# Side-chain swaps on a nanobody against a DUF6894 protein

The starting design is a 118-residue nanobody that sits against a DUF6894 domain-containing protein from a Hyphomicrobiaceae bacterium, using both its CDR loops and its framework. All structures and binding effects here come from computation, not measurement.

Target: MRRRYFFHVKRGQVTILDQEGVELADIREAAREAARRGWEIAAHEALNGAPAGAGKIIIDDEWCTVLELPLQDIVDDRLPKVQPR

Starting nanobody: EVQLVESGGGLVQAGGSLRLSCAASGSISGVVLMRWYRQAPGKQRELVASIRSDGNTKYVDSVKGRFTISRDNAENTLYLQMNSLKPEDTAVYYCWDLRVDGYINDYWGQGTQVTVSS

Here is the predicted structure of the unmutated complex.
């Protein structure tokens, strides 16, 4: 079931809101998209010499927060898998 | 294996009430979100009501005040109390849940038919 998902990025006390969102087939696709964005953030911060900080990607749909994924779990490859084993 | 089984659907006259149940088999560990969806003939499946593990609930405007989503943690059962039913509520109702338990998985029930006659 396709729906619009929003990927907000929280770093410390700052939250960058995803105002546009993207239509995806399901929450599993949303989790994969969030992981992809988390790696992009980590790569950008490493290139700019920024220290790794606490943060998370907050996945909302049009109704409520669906998932929160800590950035550390994404970069440490400890993110819950989107597909069984 | 996780299975979601809906029950409680049927035929009812407008203004009547029904209570839908969704029984989850298997482990309920890691359930973070549960929802009811519905699909009317020739239409796309739509969200009806949502309940988070913290108890927060949301409803689509067309059912607000008439439908109540609730959860029985002891029996691992999701409910939808439907009051003041309208012909527009006629649809197959589906239970859905989202679990995070080392893996992110969601599960669908097979649906239960609700028919509201005028």
């Amino acid at each position: 079931m396709r729906r619009r998902y929003f990927f907000h990025v929280k770093r410390g006390q700052v939250t960058i809101l995803d105002q546009e969102g993207v239509e995806l087939a399901d929450i599993r696709e949303a989790a994969r998209e969030a992981a992809r964005r988390g790696w992009e953030i980590a790569a950008h911060e490493a290139l700019n010499g920024a220290p790794a900080g606490a943060g998370k990607i907050i996945i909302d749909d049009e109704w409520c927060t669906v998932l929160e994924l800590p950035l550390q779990d994404i970069v440490d490859d400890r993110l819950p898998k989107v597909q069984p084993r | 294996e996780v299975q979601l089984v809906e029950s409680g659907g049927g035929l009812v006259q407008a203004g009547g009430s029904l209570r839908l149940s969704c029984a989850a088999s298997g482990s309920i560990s890691g359930v973070v979100l549960m929802r009811w969806y519905r699909q009317a003939p020739g239409k796309q499946r739509e969200l009806v009501a949502s309940i988070r593990s913290d108890g927060n609930t949301k409803y689509v405007d067309s059912v607000k005040g008439r439908f109540t989503i609730s959860r029985d943690n002891a029996e691992n059962t999701l409910y939808l109390q439907m009051n003041s039913l309208k012909p527009e509520d006629t649809a197959v109702y589906y239970c859905w849940d989202l679990r995070v338990d080392g893996y992110i998985n969601d599960y669908w029930g097979q649906g239960t038919q609700v028919t509201v006659s005028s």

Numbering is sequential along each chain, not by an antibody scheme. CDR3 lies across the target's helix residues I27 and R28, strand residue L67 and the tail around K81. Framework residues and CDR2 cover target loop residue W63, while CDR1 reaches target D61 and V66. Swaps are always in the nanobody, each round building on the running best.

## Round 1: R35N/Y59L

R35 in CDR1 forms a salt bridge with target D61, close to the like-charged target R3. Y59 in CDR2 grazes target W63. Introducing R35N/Y59L is predicted to lower binding. The variant has no reliable pose, plausibly because short, neutral asparagine cannot replace the salt bridge.

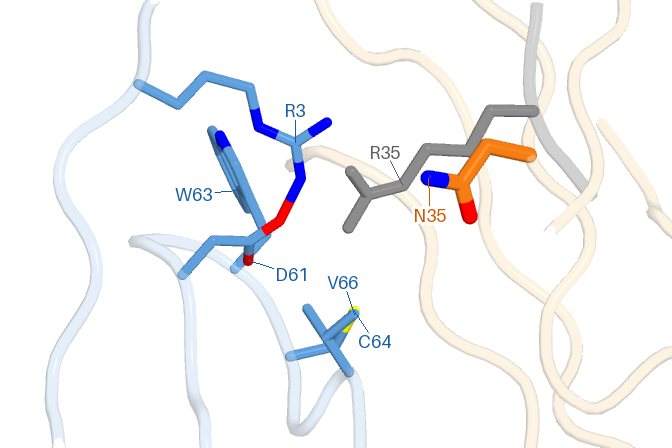
R35N near target R3, D61 and W63, with the old side chain gray, the new one orange and target residues blue. Throughout, dashed lines are the polar contacts of just the one model drawn; some don't hold up in repeat predictions, and the text doesn't count them.

## Round 2: L98I/D106T

In CDR3, L98 rests on target I27 and L67, while D106 touches target I27 and pairs with target R28. Checked in silico, this looks like a downgrade. The placement becomes uncertain. Threonine gives up the charge pair, and isoleucine's branch near the backbone may fit poorly.

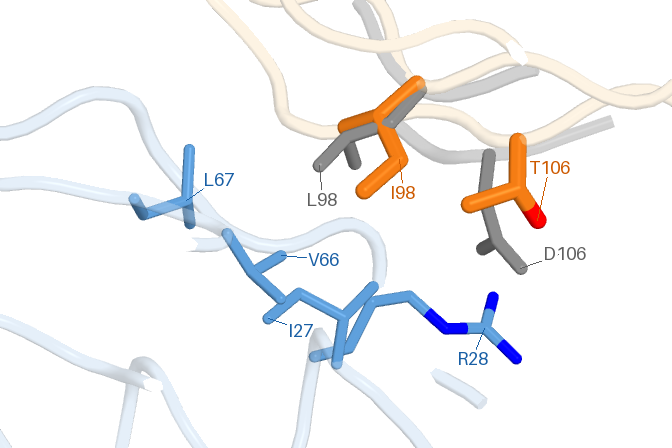
L98I/D106T with target I27, R28, V66 and L67.

## Round 3: Y59M/Y103R

Y59 skims target W63, and Y103 in CDR3 lies against target K81 and Q83. If these swaps go ahead, the running best is expected to be matched, so it stays. M59 makes no lasting contact and R103 only brushes target P80 and K81, suggesting that neither tyrosine is essential.

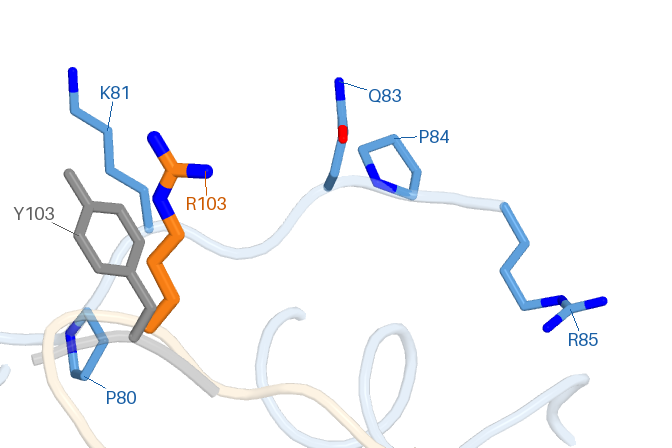
Y103R with target P80, K81 and Q83.

## Round 4: L98V/I104Q

L98 contacts target I27 and L67. I104 in CDR3 sits on target L67 and P80 and hydrogen-bonds to target K81, backbone to backbone. The variant will presumably bind far more weakly. No convincing pose emerges. Shrinking one hydrophobic side chain and making its neighbor polar probably leaves this greasy patch poorly covered.

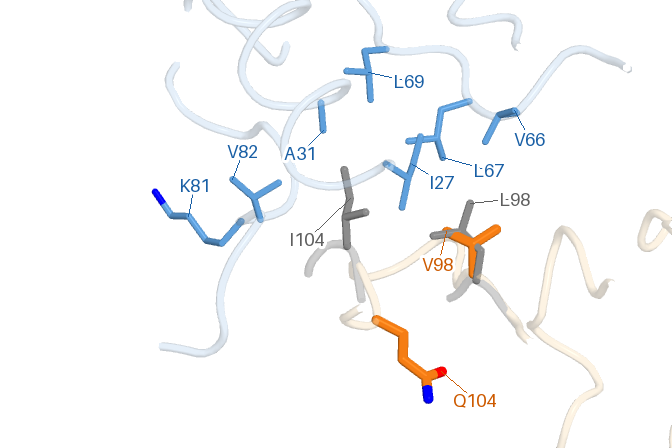
L98V/I104Q laid onto the earlier pose, with target I27, L67 and K81.

## Round 5: R35H/D106K

R35 and D106 form salt bridges with target D61 and R28, respectively. The predicted call is greatly reduced binding. The complex is unsettled, but histidine is short and mostly neutral, and lysine would face the positive target R28, so both bridges are probably gone.

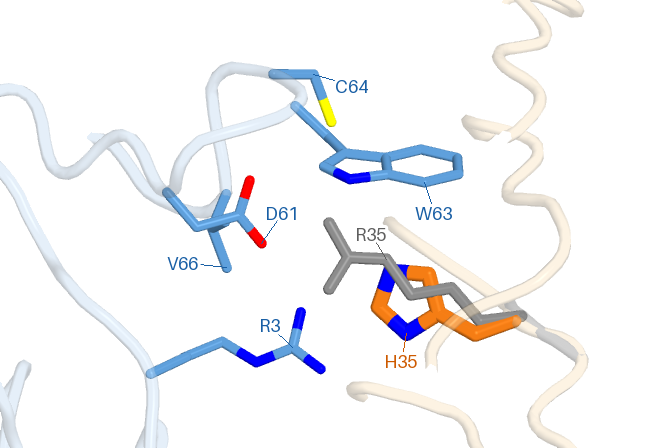
R35H laid onto the earlier pose, with target R3, D61 and W63.

## Round 6: L33Y/V100I

L33 in CDR1 leans on target V66, and V100 in CDR3 on target P80. With these swaps, binding would probably be compromised. No dependable arrangement is found. Both side chains grow, so crowding is possible at either spot.

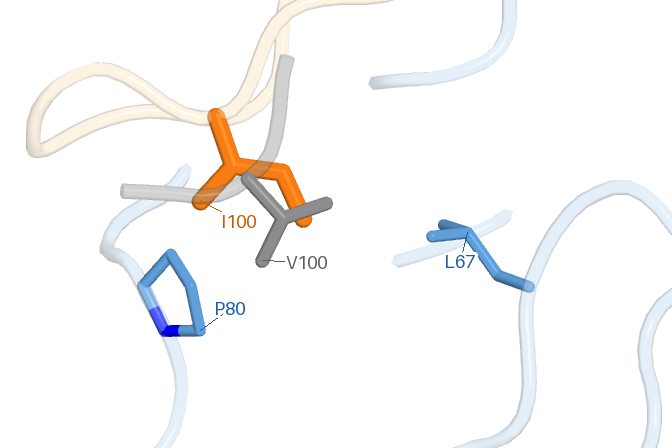
V100I with target L67 and P80.

## Round 7: R35Y/I104F

R35 pairs with target D61, and I104 covers target L67 and P80. Introducing both aromatic rings is predicted to lower binding sharply. There is no trustworthy pose to inspect, though tyrosine lacks arginine's charge and phenylalanine may need more room than isoleucine.

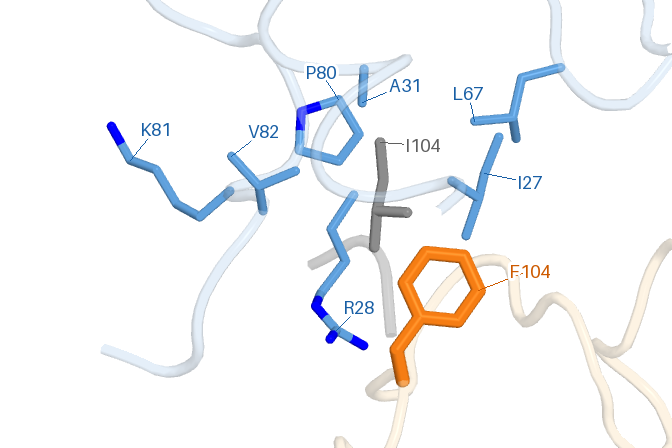
I104F laid onto the earlier pose, with target L67, P80 and K81.

## Round 8: R35K/I104L

These conservative swaps alter the partner of target D61 and the side chain over target L67 and P80. In silico, they look like a downgrade. The docking is again doubtful. Charge and hydrophobicity are preserved, so shape probably matters at one or both sites.

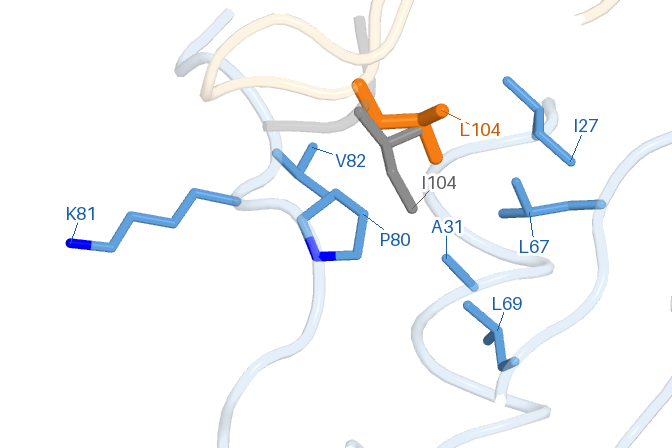
I104L with target L67, P80 and K81.

## Round 9: R35K/L98V

R35 bridges to target D61, and L98 touches target I27 and L67. The running best is expected to remain much the better binder. The variant finds no firm position. Lysine lacks arginine's flat, multi-donor head and valine has less reach than leucine; either could be responsible.

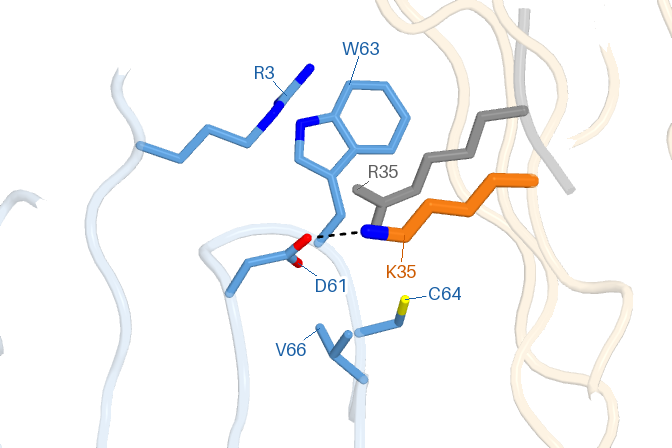
R35K with target R3, D61 and W63.

## Round 10: G102A/Y103R

G102 in CDR3 makes a backbone hydrogen bond with target K81, and Y103 lies on target K81 and Q83. The variant will presumably bind on par with the running best, which stays. A102 keeps the bond, which needs no particular side chain, while R103 again just grazes target P80 and K81.

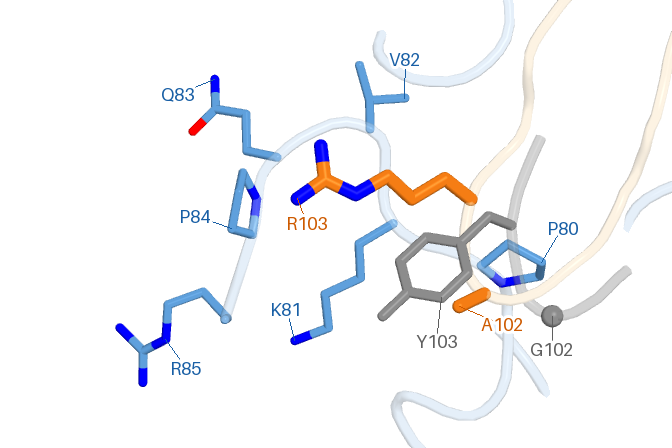
G102A/Y103R with target P80, K81 and Q83.

## Round 11: R35N/K58I

R35 pairs with target D61, and K58 in CDR2 lies against target W63. The predicted call is reduced binding, with no clear pose. The resemblance to round 1 points toward R35N, though K58I may contribute.

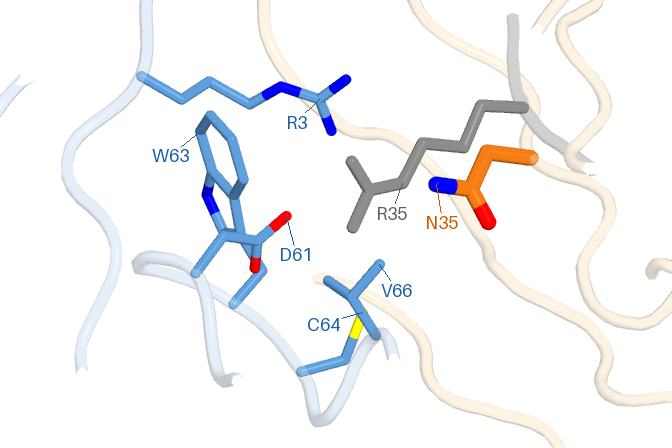
R35N with target R3, D61 and W63.

## Round 12: K58Y/Y103W

K58 contacts target W63, and Y103 contacts target K81 and Q83. With these swaps, binding would probably be improved, and the variant becomes the running best.

Y58 stays on target W63, W103 adds target V82, and nanobody N105 gains a hydrogen bond to target Q83. Meanwhile, I104 loses target L67 and D106 loses target I27. Broader aromatic surfaces plausibly cover the tryptophan and the tail better, but neither swap is tested alone.

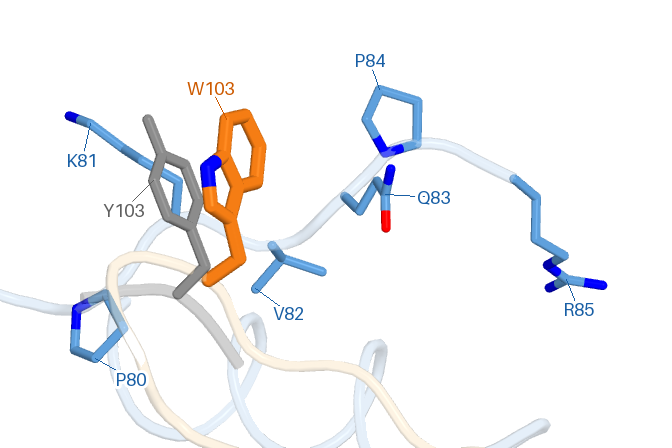
Y103W with target K81, V82 and Q83.

## Round 13: G102E/W103V

G102 bonds to the backbone of target K81, and W103 spans target K81, V82 and Q83. Introducing this pair is predicted to leave binding intact, and the running best stays. E102 keeps the backbone bond, and V103 still touches target K81 and Q83. A large ring at 103 seems optional, at least alongside E102.

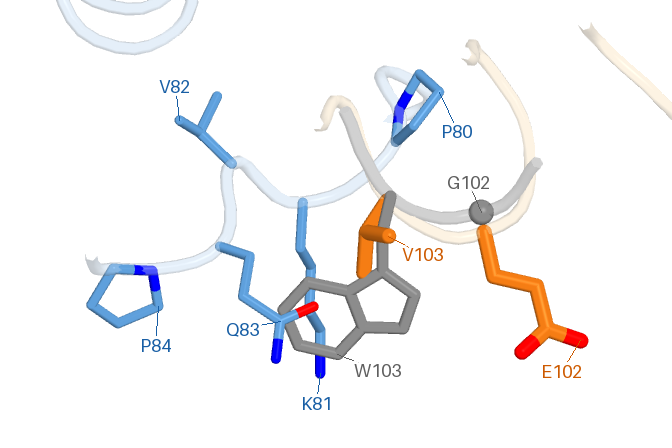
G102E/W103V with target K81, V82 and Q83.

## Round 14: R35K/Y58F

R35 holds its salt bridge to target D61, and Y58 rests on target W63. In silico, this looks like a major downgrade, without a credible pose. Phenylalanine removes only a hydroxyl, and every R35K variant fares poorly, so I suspect the lysine more.

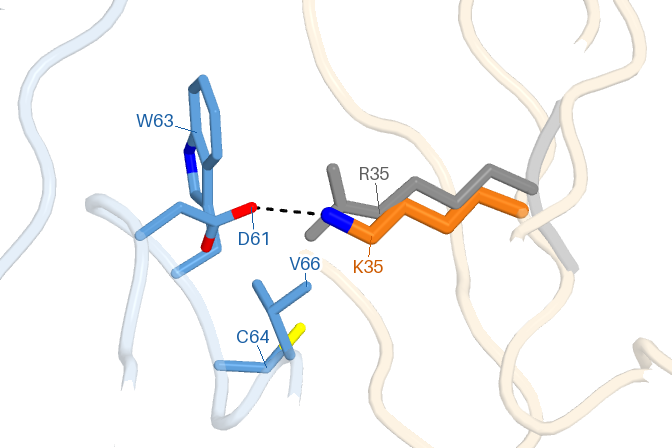
R35K with target D61, W63 and V66.

## Round 15: Y58D/I104F

Y58 covers target W63, while I104 touches target P80 and bonds to the backbone of target K81. The running best is expected to remain the better binder.

D58 leaves target W63 and scarcely reaches target C64. F104 contacts target A31, L67, L69 and P80 but loses the backbone bond. W103 shifts from target Q83 to R28 and A31. The N105 bond to target Q83 disappears, as does framework Y37's contact with target M1. The new packing apparently cannot repay these losses.

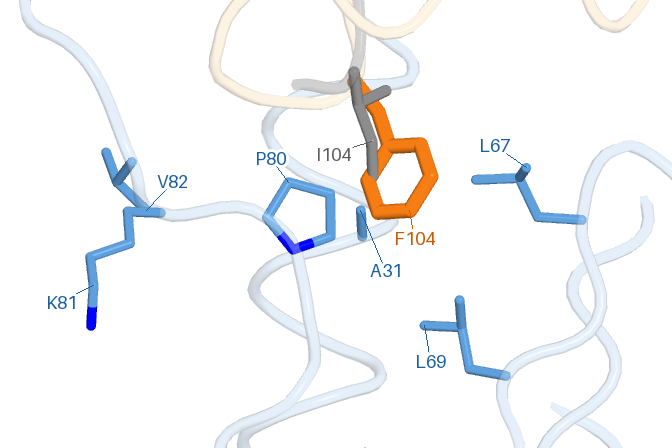
I104F with target A31, L67, L69 and P80.

## Round 16: V100G/G102V

V100 sits on target P80, and G102 bonds to the backbone of target K81. The variant will presumably bind far more weakly. Its position is unresolved. Glycine removes the packing side chain, and branched valine may strain the CDR3 turn where alanine and glutamate fit.

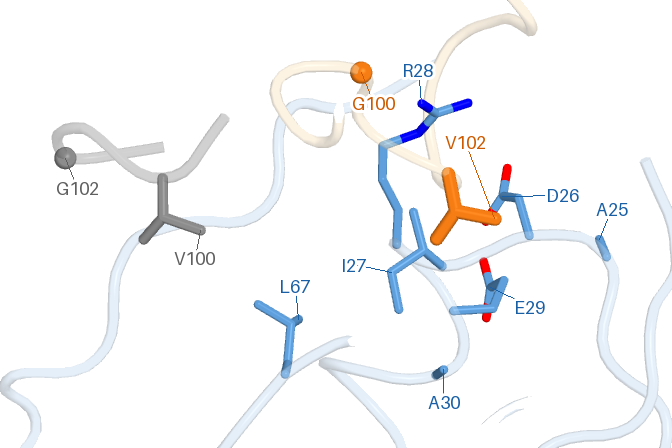
V100G/G102V laid onto the earlier pose, with target I27, R28 and L67.

## Round 17: L98W/G102K

L98 contacts target I27 and L67, and G102 has its backbone bond to target K81. The predicted call is greatly enhanced binding, making this the running best.

W98 lies against target I27, R28 and A31 and hydrogen-bonds to the backbone of target V66. K102 loses its bond and only skims target P80. Nanobody L33 and R52 gain contact with target C64, and W96 with target I27. Tryptophan plausibly fills the space between helix and strand while donating a hydrogen bond, though K102's share cannot be separated.

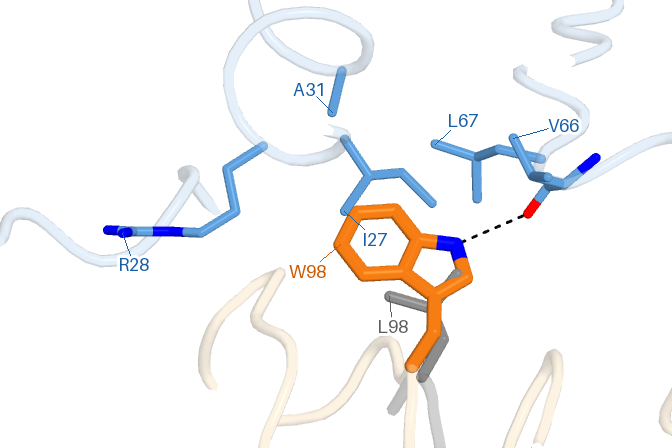
L98W with target I27, R28, A31 and V66.

## Round 18: Y58H/N105L

Y58 rests on target W63, and N105 in CDR3 hydrogen-bonds to target R28 and Q83. With these swaps, binding would probably be badly compromised. No pose is well supported. Leucine cannot make those side-chain bonds, and histidine offers a smaller, more polar ring.

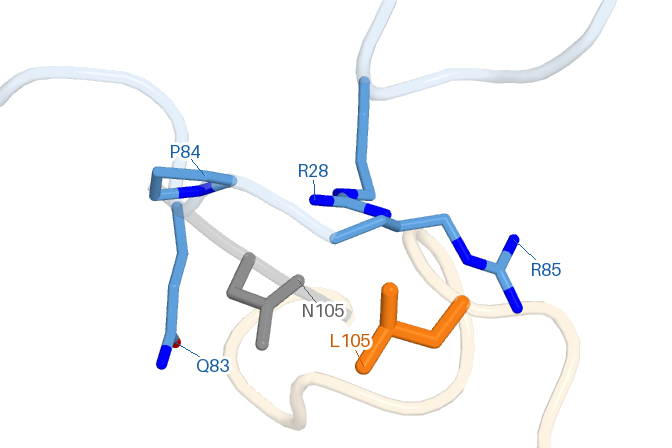
N105L laid onto the earlier pose, with target R28 and Q83.

## What the target wants

The best design overall carries K58Y/L98W/G102K/Y103W, from rounds 12 and 17. It is predicted to bind far better than the start, with moderate confidence in the modelled interface.

Final nanobody: EVQLVESGGGLVQAGGSLRLSCAASGSISGVVLMRWYRQAPGKQRELVASIRSDGNTYYVDSVKGRFTISRDNAENTLYLQMNSLKPEDTAVYYCWDWRVDKWINDYWGQGTQVTVSS

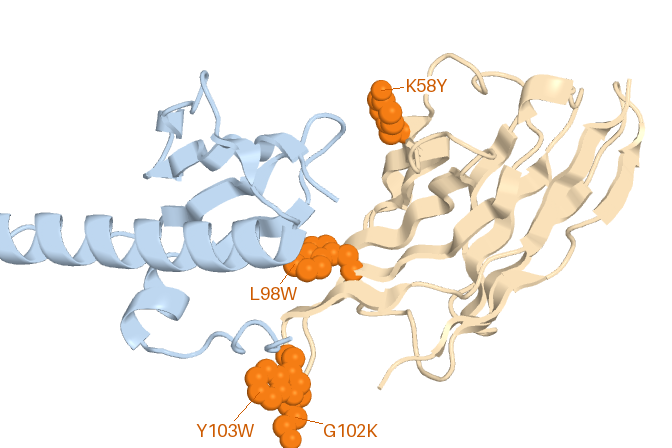
The final complex, target pale blue and nanobody pale orange, with side chains changed from the start as orange spheres.

Since every swap comes in a pair, single-position preferences are inferences. The predictions favor tryptophan at nanobody position 98, against the target helix and bonded to target V66, over isoleucine or valine. They favor arginine at 35 for target D61, as every variant replacing it does worse, even with lysine. Tyrosine at 58 suits target W63.

Along the target's tail, the predictions favor V100 on target P80, I104 with its backbone bonds, and polar N105 linking target R28 and Q83. L33 and D106 are best kept too. Positions 59, 102 and 103 look more forgiving, although valine at 102 is suspect. The main things to avoid are losing the arginine, reshaping 104, thinning the hydrophobic cover at 98 and 100, and putting a positive charge at 106 beside target R28.